The target, a PEP-CTERM sorting domain-containing protein from Planctomycetota: MYRMYLTAATLSFCTFVGSAQAEVVDSFQIGSGDSTSSLVFQFTNGNQYLYEISYSEPMSGREVFDVIEAAQTGYFVPDIVTYSFGDSLYGLSIGADQDEGFGGGPGGMDYWHYWTKSDESAEWEFSNVGFSDRMLSDGSWDGHVFNSDFAPVPGCATLLAMTGIVSSRRRRR

The starting design, a 67-residue minibinder: MKIEELSENGKKILEEVKKEAEKIKDRFDSPHIKSLIEDPEEFLEQAKLRFIPPVFHKSVLQILEEK

The predicted pose of the binder on its target:
Amino acid sequence: MYRMYLTAATLSFCTFVGSAQAEVVDSFQIGSGDSTSSLVFQFTNGNQYLYEISYSEPMSGREVFDVIEAAQTGYFVPDIVTYSFGDSLYGLSIGADQDEGFGGGPGGMDYWHYWTKSDESAEWEFSNVGFSDRMLSDGSWDGHVFNSDFAPVPGCATLLAMTGIVSSRRRRR
Amino acid sequence: MKIEELSENGKKILEEVKKEAEKIKDRFDSPHIKSLIEDPEEFLEQAKLRFIPPVFHKSVLQILEEK
């Protein structure tokens, strides 16, 4: 089980990584079933929220938002705009963090950028489709990043600095 | 790319996407939506670099026949 591993000292080295420093604020496991996919949400301030979603029926990158919102009503609050050709994530609040936009700000960058990968060890790929047009698969990752053309940054796991929390892998499967 | 160089299907998809953007253009101050409506050739050039909201990505590939 155990791709854990980072010693506490290793976790402390997340300064000056690329253009932004990221911090994992919280992580959640939701749902049940034989397939599991992960999502990371990275806000402008560098805060990240991690989700591990288990499911049995085919699920799209859009539909997983409904699962999370139902489990976390009032805490995970997406603002989604519907077009005939797909849905768009305009805004998202998770706890105390919130970002929204369709291309405001310098360079038109204030919007949720979408990244995907087939499994944890793969490289992040900038998505060629919106989340309505992507189906999740067992082991897959979706990354939503506000205001950045870079893939989700490996987060500084402040909560993991407590050591042995890597044992939260006890929720593995 | 010039609009007249698009296939008939590409032009149809572009028109559909513009109509949808028109419905929300006053709701958001978005340079991408404004560009799509007012200067679609420029919008498509920016979209090749994927500096546009993801909801448009599949449609742009279909408009340009890169998929």

The site combined strands and loops rich in aromatic side chains. Target Tyr83 and Phe85 met the binder's first and fourth helices, while target Val81, Tyr90 and Phe102 lay against the loop after the first helix. The fourth helix and its preceding loop also covered target Tyr111, Tyr114 and the stretch from Phe126 to Asp133. Below, residues numbered 79 or higher belong to the target, and all others to the binder.

All structures and effects on binding were computed rather than measured, and may be mistaken. Each design was made from the best one so far, the incumbent, and compared with it.

## Design 1

H32N+H57M was predicted to impair binding. Binder His32 had hydrogen-bonded to the backbone of target Gly108, a bond that Asn32 lacked. In the fourth helix, His57 had bonded to the Ser127 backbone and rested against Phe126, Asn128 and Val129. Met57, with no side-chain donor, retained only the Asn128 contact. Either loss could have contributed.

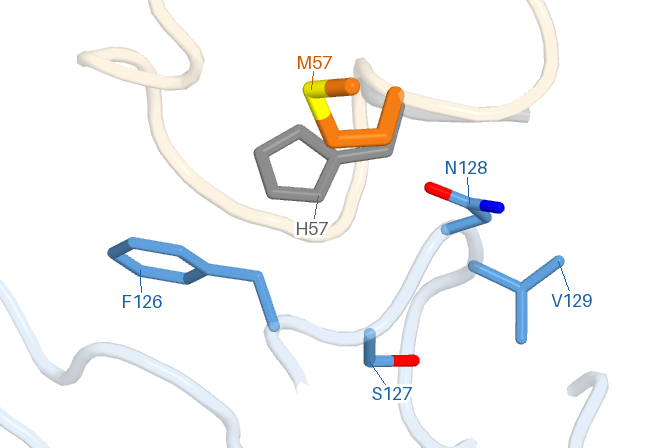
H57M, with the old side chain in gray, the new one in orange, and target Phe126, Ser127, Asn128 and Val129 in blue. Dashes in these pictures mark polar contacts in a single prediction; the text follows the consensus of the predictions, so the two can differ.

## Design 2

With I52L, the modelled interface deteriorated. This binder loop residue bonded to target Tyr111 through its backbone, and leucine did the same. Elsewhere, some packing was exchanged and binder Arg50 lost its hydrogen bond to Asn128, so the altered branching may have acted indirectly through the shape of the loop.

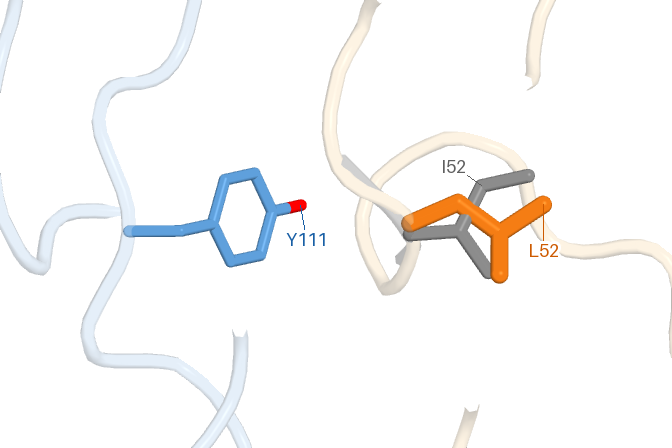
I52L beside target Tyr111.

## Design 3

R50K+F56Y was predicted to improve binding, and this design became the incumbent. Binder Lys50 preserved arginine's contact with target Phe126 and its hydrogen bond to Asn128. In the fourth helix, Phe56 had touched only Phe85, whereas Tyr56 also reached Phe102 and Tyr83, hydrogen-bonding to the latter. An added hydroxyl on a retained ring plausibly suited this aromatic patch, although the mutations were not tested separately.

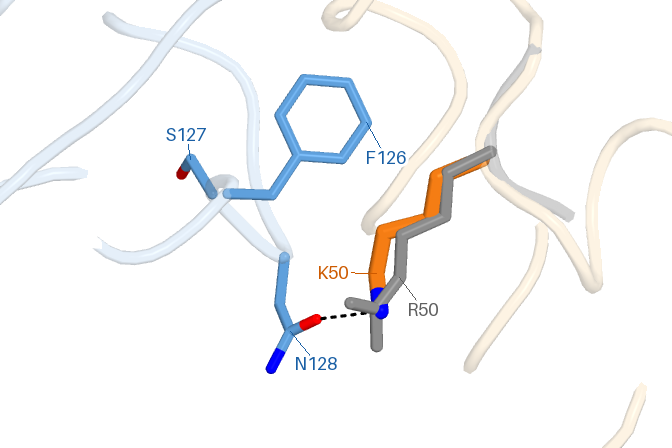
R50K near target Phe126, Ser127 and Asn128.

## Design 4

E20H+A21W+V55A was predicted to be very harmful, and the binder could not be placed reliably. In the incumbent, Glu20 had bonded to the backbone of target Ser84, Ala21 had grazed Tyr83, and Val55 had nestled against Tyr83 and Phe85 through Ser88. Alanine may have left a gap at position 55, or tryptophan may have crowded the first helix.

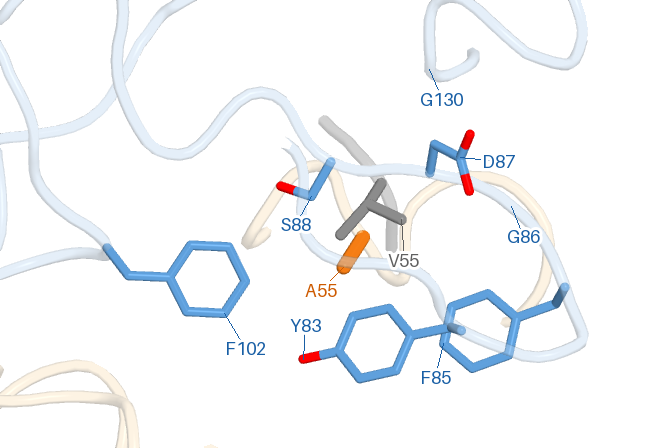
V55A, overlaid on the earlier design's pose, with target Tyr83 and Phe85 through Ser88.

## Design 5

K50A+K58I was predicted to impair binding severely, leaving no dependable model of the complex. Binder Lys50 had hydrogen-bonded to target Asn128, and Lys58 in the fourth helix had formed a salt bridge with Asp133. Neither nonpolar replacement could supply such interactions, which suggested that this end of the site preferred polar, positively charged partners.

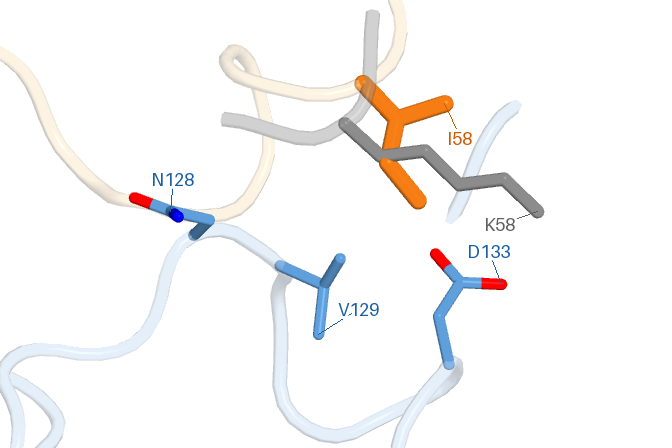
K58I with target Asn128, Val129 and Asp133.

## Design 6

The prediction for E20D+H32E+I52L was strongly harmful, and the binder's position became uncertain. Aspartate shortened the side chain that had reached the backbone of target Ser84, while glutamate replaced the histidine bonded to Gly108. The loop mutation I52L had already been unfavorable alone, so all three were plausible contributors.

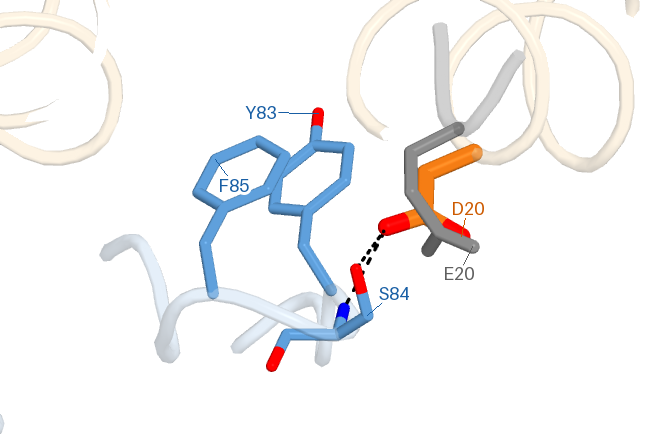
E20D alongside target Tyr83, Ser84 and Phe85.

## Design 7

The modelled interface improved with S35H+I52L+S59M, and all three mutations were carried forward. In the binder's fourth helix, Ser59 had scarcely reached target Phe85, but the longer, nonpolar Met59 lay against it. Position 35 in the second helix had no consistent target contact before or after, and Leu52 only brushed Tyr111, without the earlier backbone bond. Binder Arg27 also gained a salt bridge to Asp79. Met59 offered the most direct explanation, though it was not isolated, and the result did not establish any benefit from I52L.

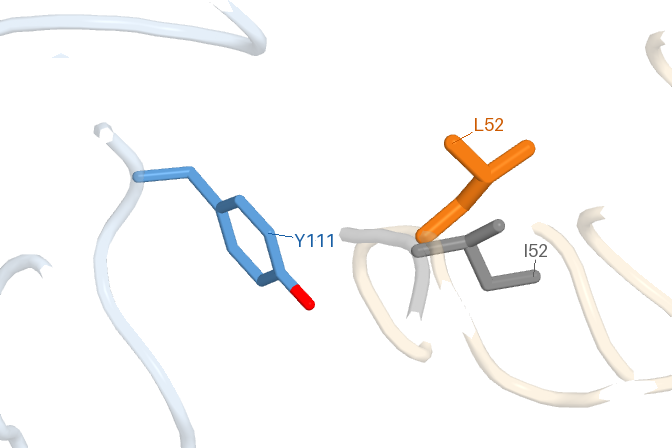
I52L next to target Tyr111.

## Design 8

D29N+L49I was predicted to be highly harmful, and no reliable binding arrangement emerged. Binder Asp29, in a loop, had made only marginal contact with target Tyr90, and Leu49 in the third helix had no regular target partner. The contacts did not explain the outcome.

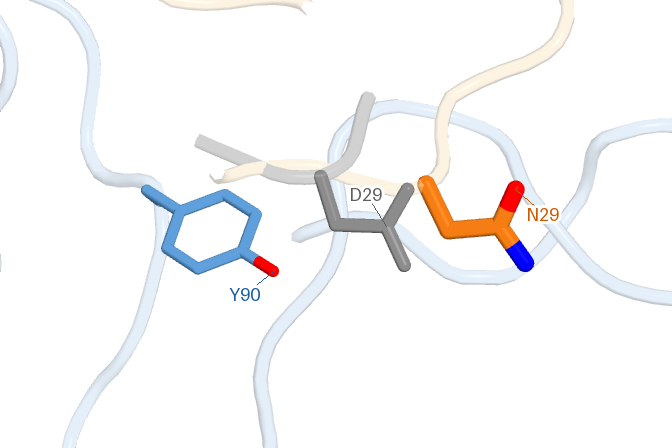
D29N near target Tyr90.

## Design 9

F28Y was predicted to impair binding. Binder Phe28, in the loop after the first helix, had rested on target Ile80, Val81 and Tyr90. Tyr28 kept the last two contacts and hydrogen-bonded to Asp79 and the Ile80 backbone. These bonds may not have repaid the cost of removing water from the hydroxyl in a largely nonpolar setting.

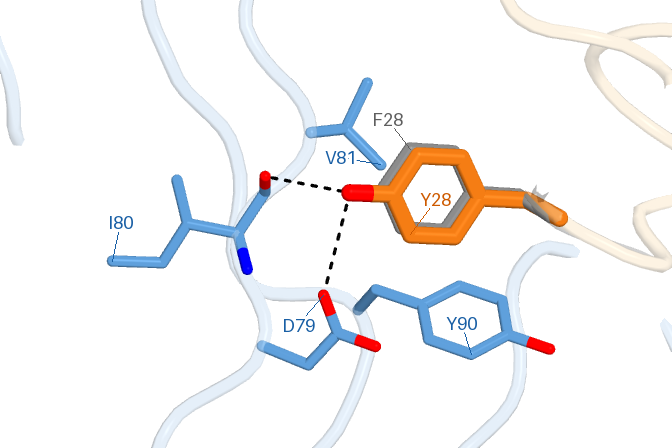
F28Y among target Asp79, Ile80, Val81 and Tyr90.

## Design 10

I24T+D29N was predicted to be harmless but offered no clear gain, so the incumbent stayed. In the binder's first helix, Thr24 preserved isoleucine's packing against target Tyr83 and added a hydrogen bond to it, while Asn29 gave up a faint Tyr90 contact. Tolerance of D29N here pointed toward L49I as the problem in design 8, unless Thr24 was compensating.

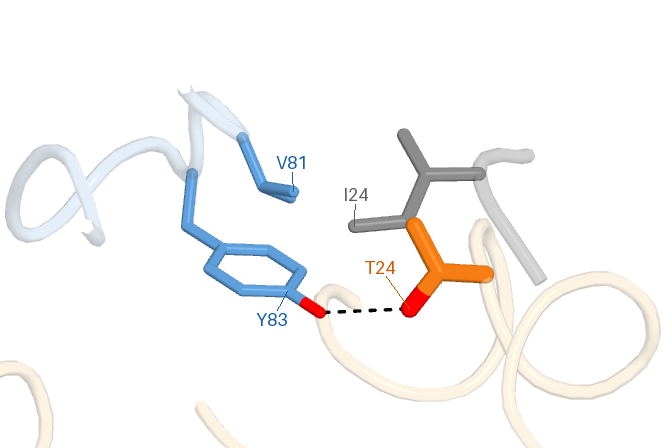
I24T beside target Val81 and Tyr83.

## Design 11

With S30W+P53Q, the modelled interface deteriorated sharply. Both mutations lay in binder loops. Ser30 had bonded to the backbone of target Phe102, whereas the bulky Trp30 lay against Tyr90. Gln53 kept proline's Tyr111 contact and bonded to Ser88 and the backbones of Leu89 and Trp112, but also left Phe102. The binder shifted, and Glu20 lost its bonds to Ser84. The new interactions apparently could not replace the original fit.

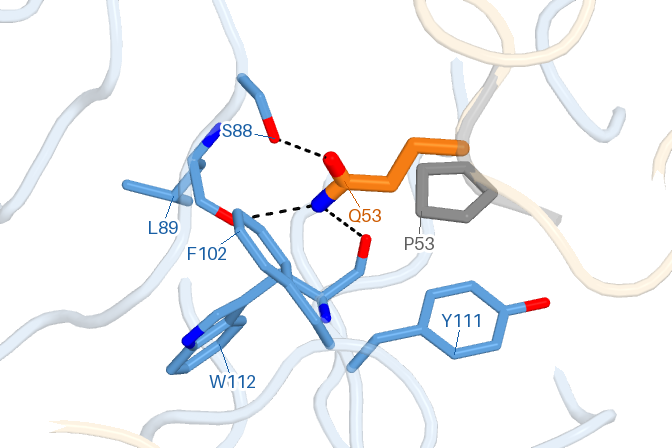
P53Q with target Ser88, Leu89, Phe102, Tyr111 and Trp112.

## Design 12

A21L+K50L+P54N was predicted to impair binding greatly. Binder Leu21 made fuller contact with target Tyr83 than alanine had, but Leu50 lost the hydrogen bond to Asn128. At the start of the fourth helix, Pro54 had fitted against Tyr114, Val129 and Gly130. Asn54 instead touched Tyr114 and Phe126 and bonded to the Tyr114 and Ser127 backbones. Losing lysine's bond or proline's rigidity may have outweighed these additions.

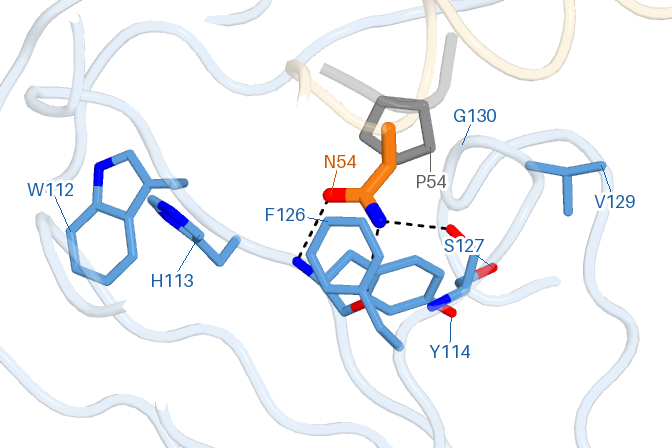
P54N amid target Tyr114, Phe126, Ser127, Val129 and Gly130.

## Design 13

The modelled interface deteriorated greatly under E20T+F28Y. Binder Glu20 had bonded to both the side chain and backbone of target Ser84, whereas the shorter Thr20 touched Val81 and Tyr83. The binder moved, and residue 28 left its patch around Val81 and Tyr90 for Gly101 and Phe102. Because F28Y alone had cost less, Glu20 probably helped hold the first helix in position.

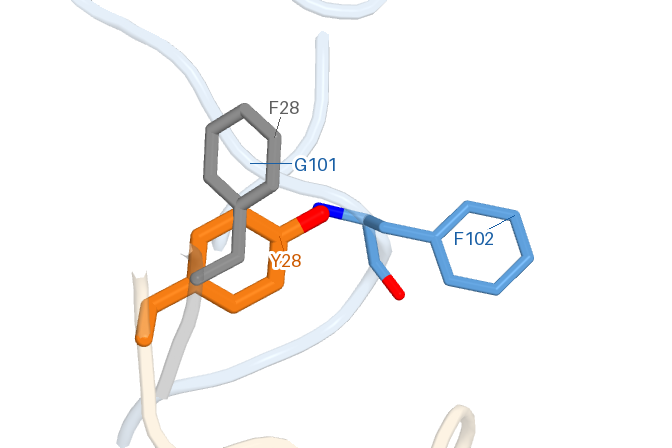
F28Y near target Gly101 and Phe102, with the old binder overlaid on the new pose.

## Design 14

F51Y was predicted to be very harmful. In the binder's loop before the fourth helix, Phe51 had only skimmed target Tyr111. Tyr51 bonded to that residue through its own backbone and contacted Met109. However, binder Arg27 lost its salt bridge to Asp79, and some packing against Phe102 and Val129 disappeared. The local contacts did not account for so large a decline.

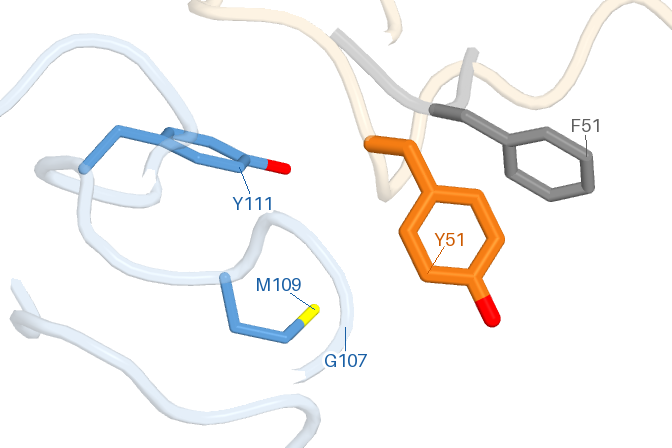
F51Y beside target Gly107, Met109 and Tyr111.

## Design 15

V17A+R27L+L36Y was predicted to impair binding severely, and the complex could not be modelled with confidence. In the binder's first helix, Val17 had touched target Phe85 and Arg27 had paired with Asp79, so the replacements removed nonpolar surface and a complementary charge. Tyrosine may also have crowded position 36 in the second helix, where leucine had hardly met Tyr83.

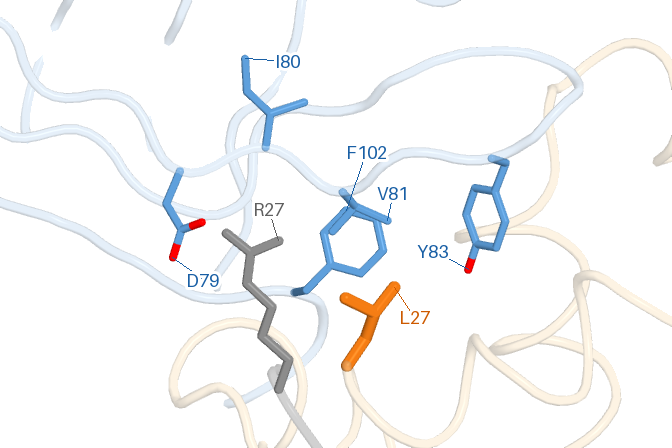
R27L, superimposed on the earlier design's pose, with target Asp79, Ile80, Val81, Tyr83 and Phe102.

## Design 16

I24M+I33M made the modelled interface deteriorate substantially. Binder Met24 added target Val81 to the existing Tyr83 contact. In the second helix, however, Met33 lost isoleucine's packing against Phe102 and only grazed Tyr83. Binder Pro53 also left Phe102, and the polar links from Arg27 and Lys50 were lost. Flexible methionines may have supported this region less well than branched side chains.

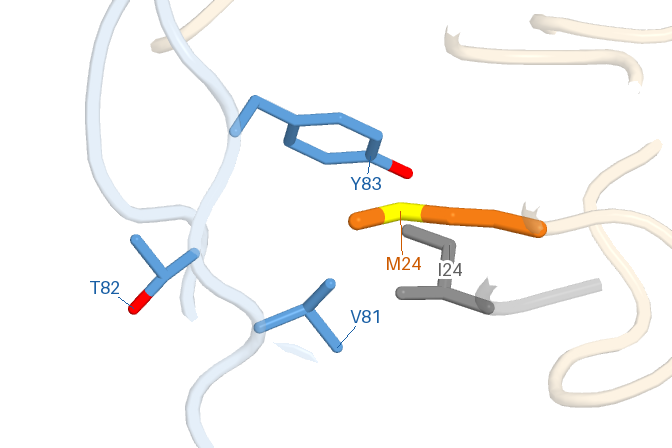
I24M alongside target Val81, Thr82 and Tyr83.

## Design 17

I33L was predicted to be helpful and gave the new incumbent. Like isoleucine, binder Leu33 rested against target Phe102. Binder Phe28 now reached that residue too, and Lys50 gained packing against Phe126 and Asn128, while Ser30 and Pro31 lost some of theirs. Moving the side-chain branch without changing size or polarity may have let the surrounding interface settle more favorably.

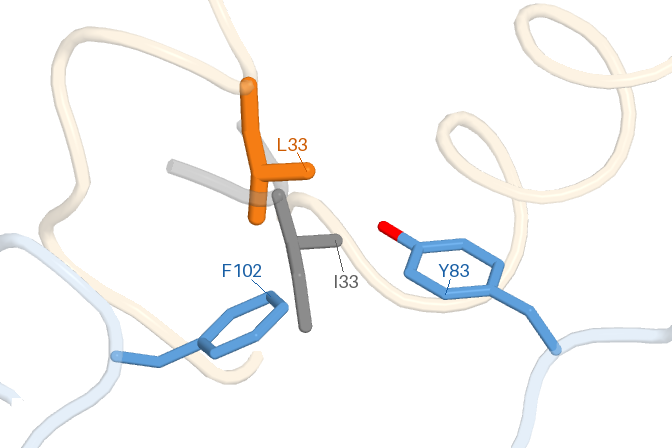
I33L with target Tyr83 and Phe102.

## Design 18

V17L left the modelled interface about as good as before and was not retained. Binder Val17 had contacted target Phe85 from the first helix, and the longer leucine reached Tyr83 as well. The position evidently had room for an extra carbon, but the added contact brought no clear predicted benefit.

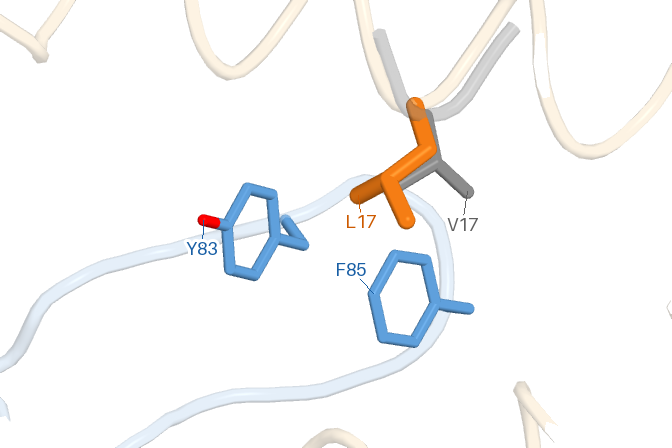
V17L near target Tyr83 and Phe85.

## Design 19

F28V+K50M was predicted to be severely harmful, with no trustworthy placement of the binder. Binder Phe28 had spanned target Val81, Tyr90 and Phe102, which valine was probably too small to do. Methionine resembled Lys50 in length but lacked the amino group for its hydrogen bond to Asn128. The two effects could not be separated.

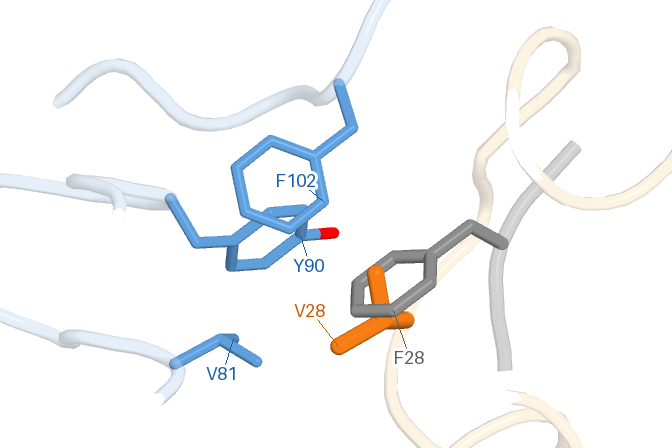
F28V, placed on the earlier design's pose, with target Val81, Tyr90 and Phe102.

## Final design and target preferences

Design 17 was the best overall. It carried I33L+S35H+R50K+I52L+F56Y+S59M, and its interface, modelled with confidence, was predicted to be far better than the starting one.

Final sequence: MKIEELSENGKKILEEVKKEAEKIKDRFDSPHLKHLIEDPEEFLEQAKLKFLPPVYHKMVLQILEEK

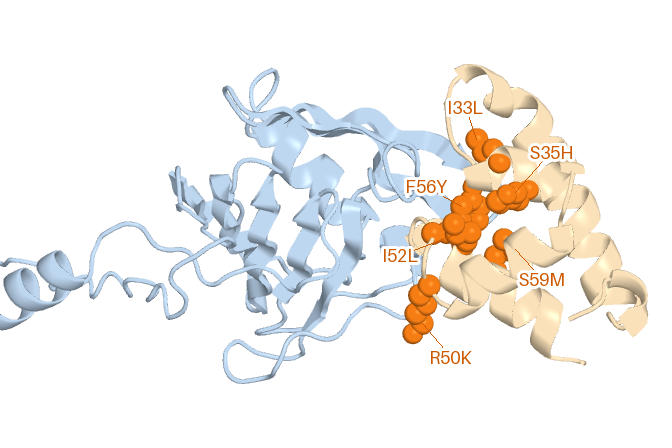
The final complex, with the target in pale blue, the binder in pale orange, and side chains that differ from the start as orange spheres.

The predictions favored closely fitted nonpolar and aromatic side chains over target Tyr83, Phe85 and Phe102. Binder Val17, Ile24, Val55 and Met59 covered the first two, Phe28 and Leu33 met the third, and Tyr56 touched all three while hydrogen-bonding to Tyr83. Pro53 and Pro54 fitted against target Tyr111. Single mutations gave the clearest evidence, preferring leucine to isoleucine at position 33 and phenylalanine to tyrosine at 28 and 51, while 17 accepted valine or leucine. Isoleucine was preferred at 52 when tested alone, although leucine was carried forward with other mutations.

Around this core, the favored designs kept polar partners: binder Glu20 for target Ser84, Ser30 and His32 for the Phe102 backbone, lysine or arginine at 50 for Asn128, His57 for the Ser127 backbone, and Lys58 for Asp133. Support for these came from combined mutations and was less certain for any one position.

With the same caution, the predictions disfavored shortening residues 20, 28 or 55, placing nonpolar side chains at 50, 57 or 58, and replacing the prolines at 53 and 54. Several designs gained hydrogen bonds yet were predicted to bind less well, so the models appeared to favor new contacts only where the existing fit was largely preserved.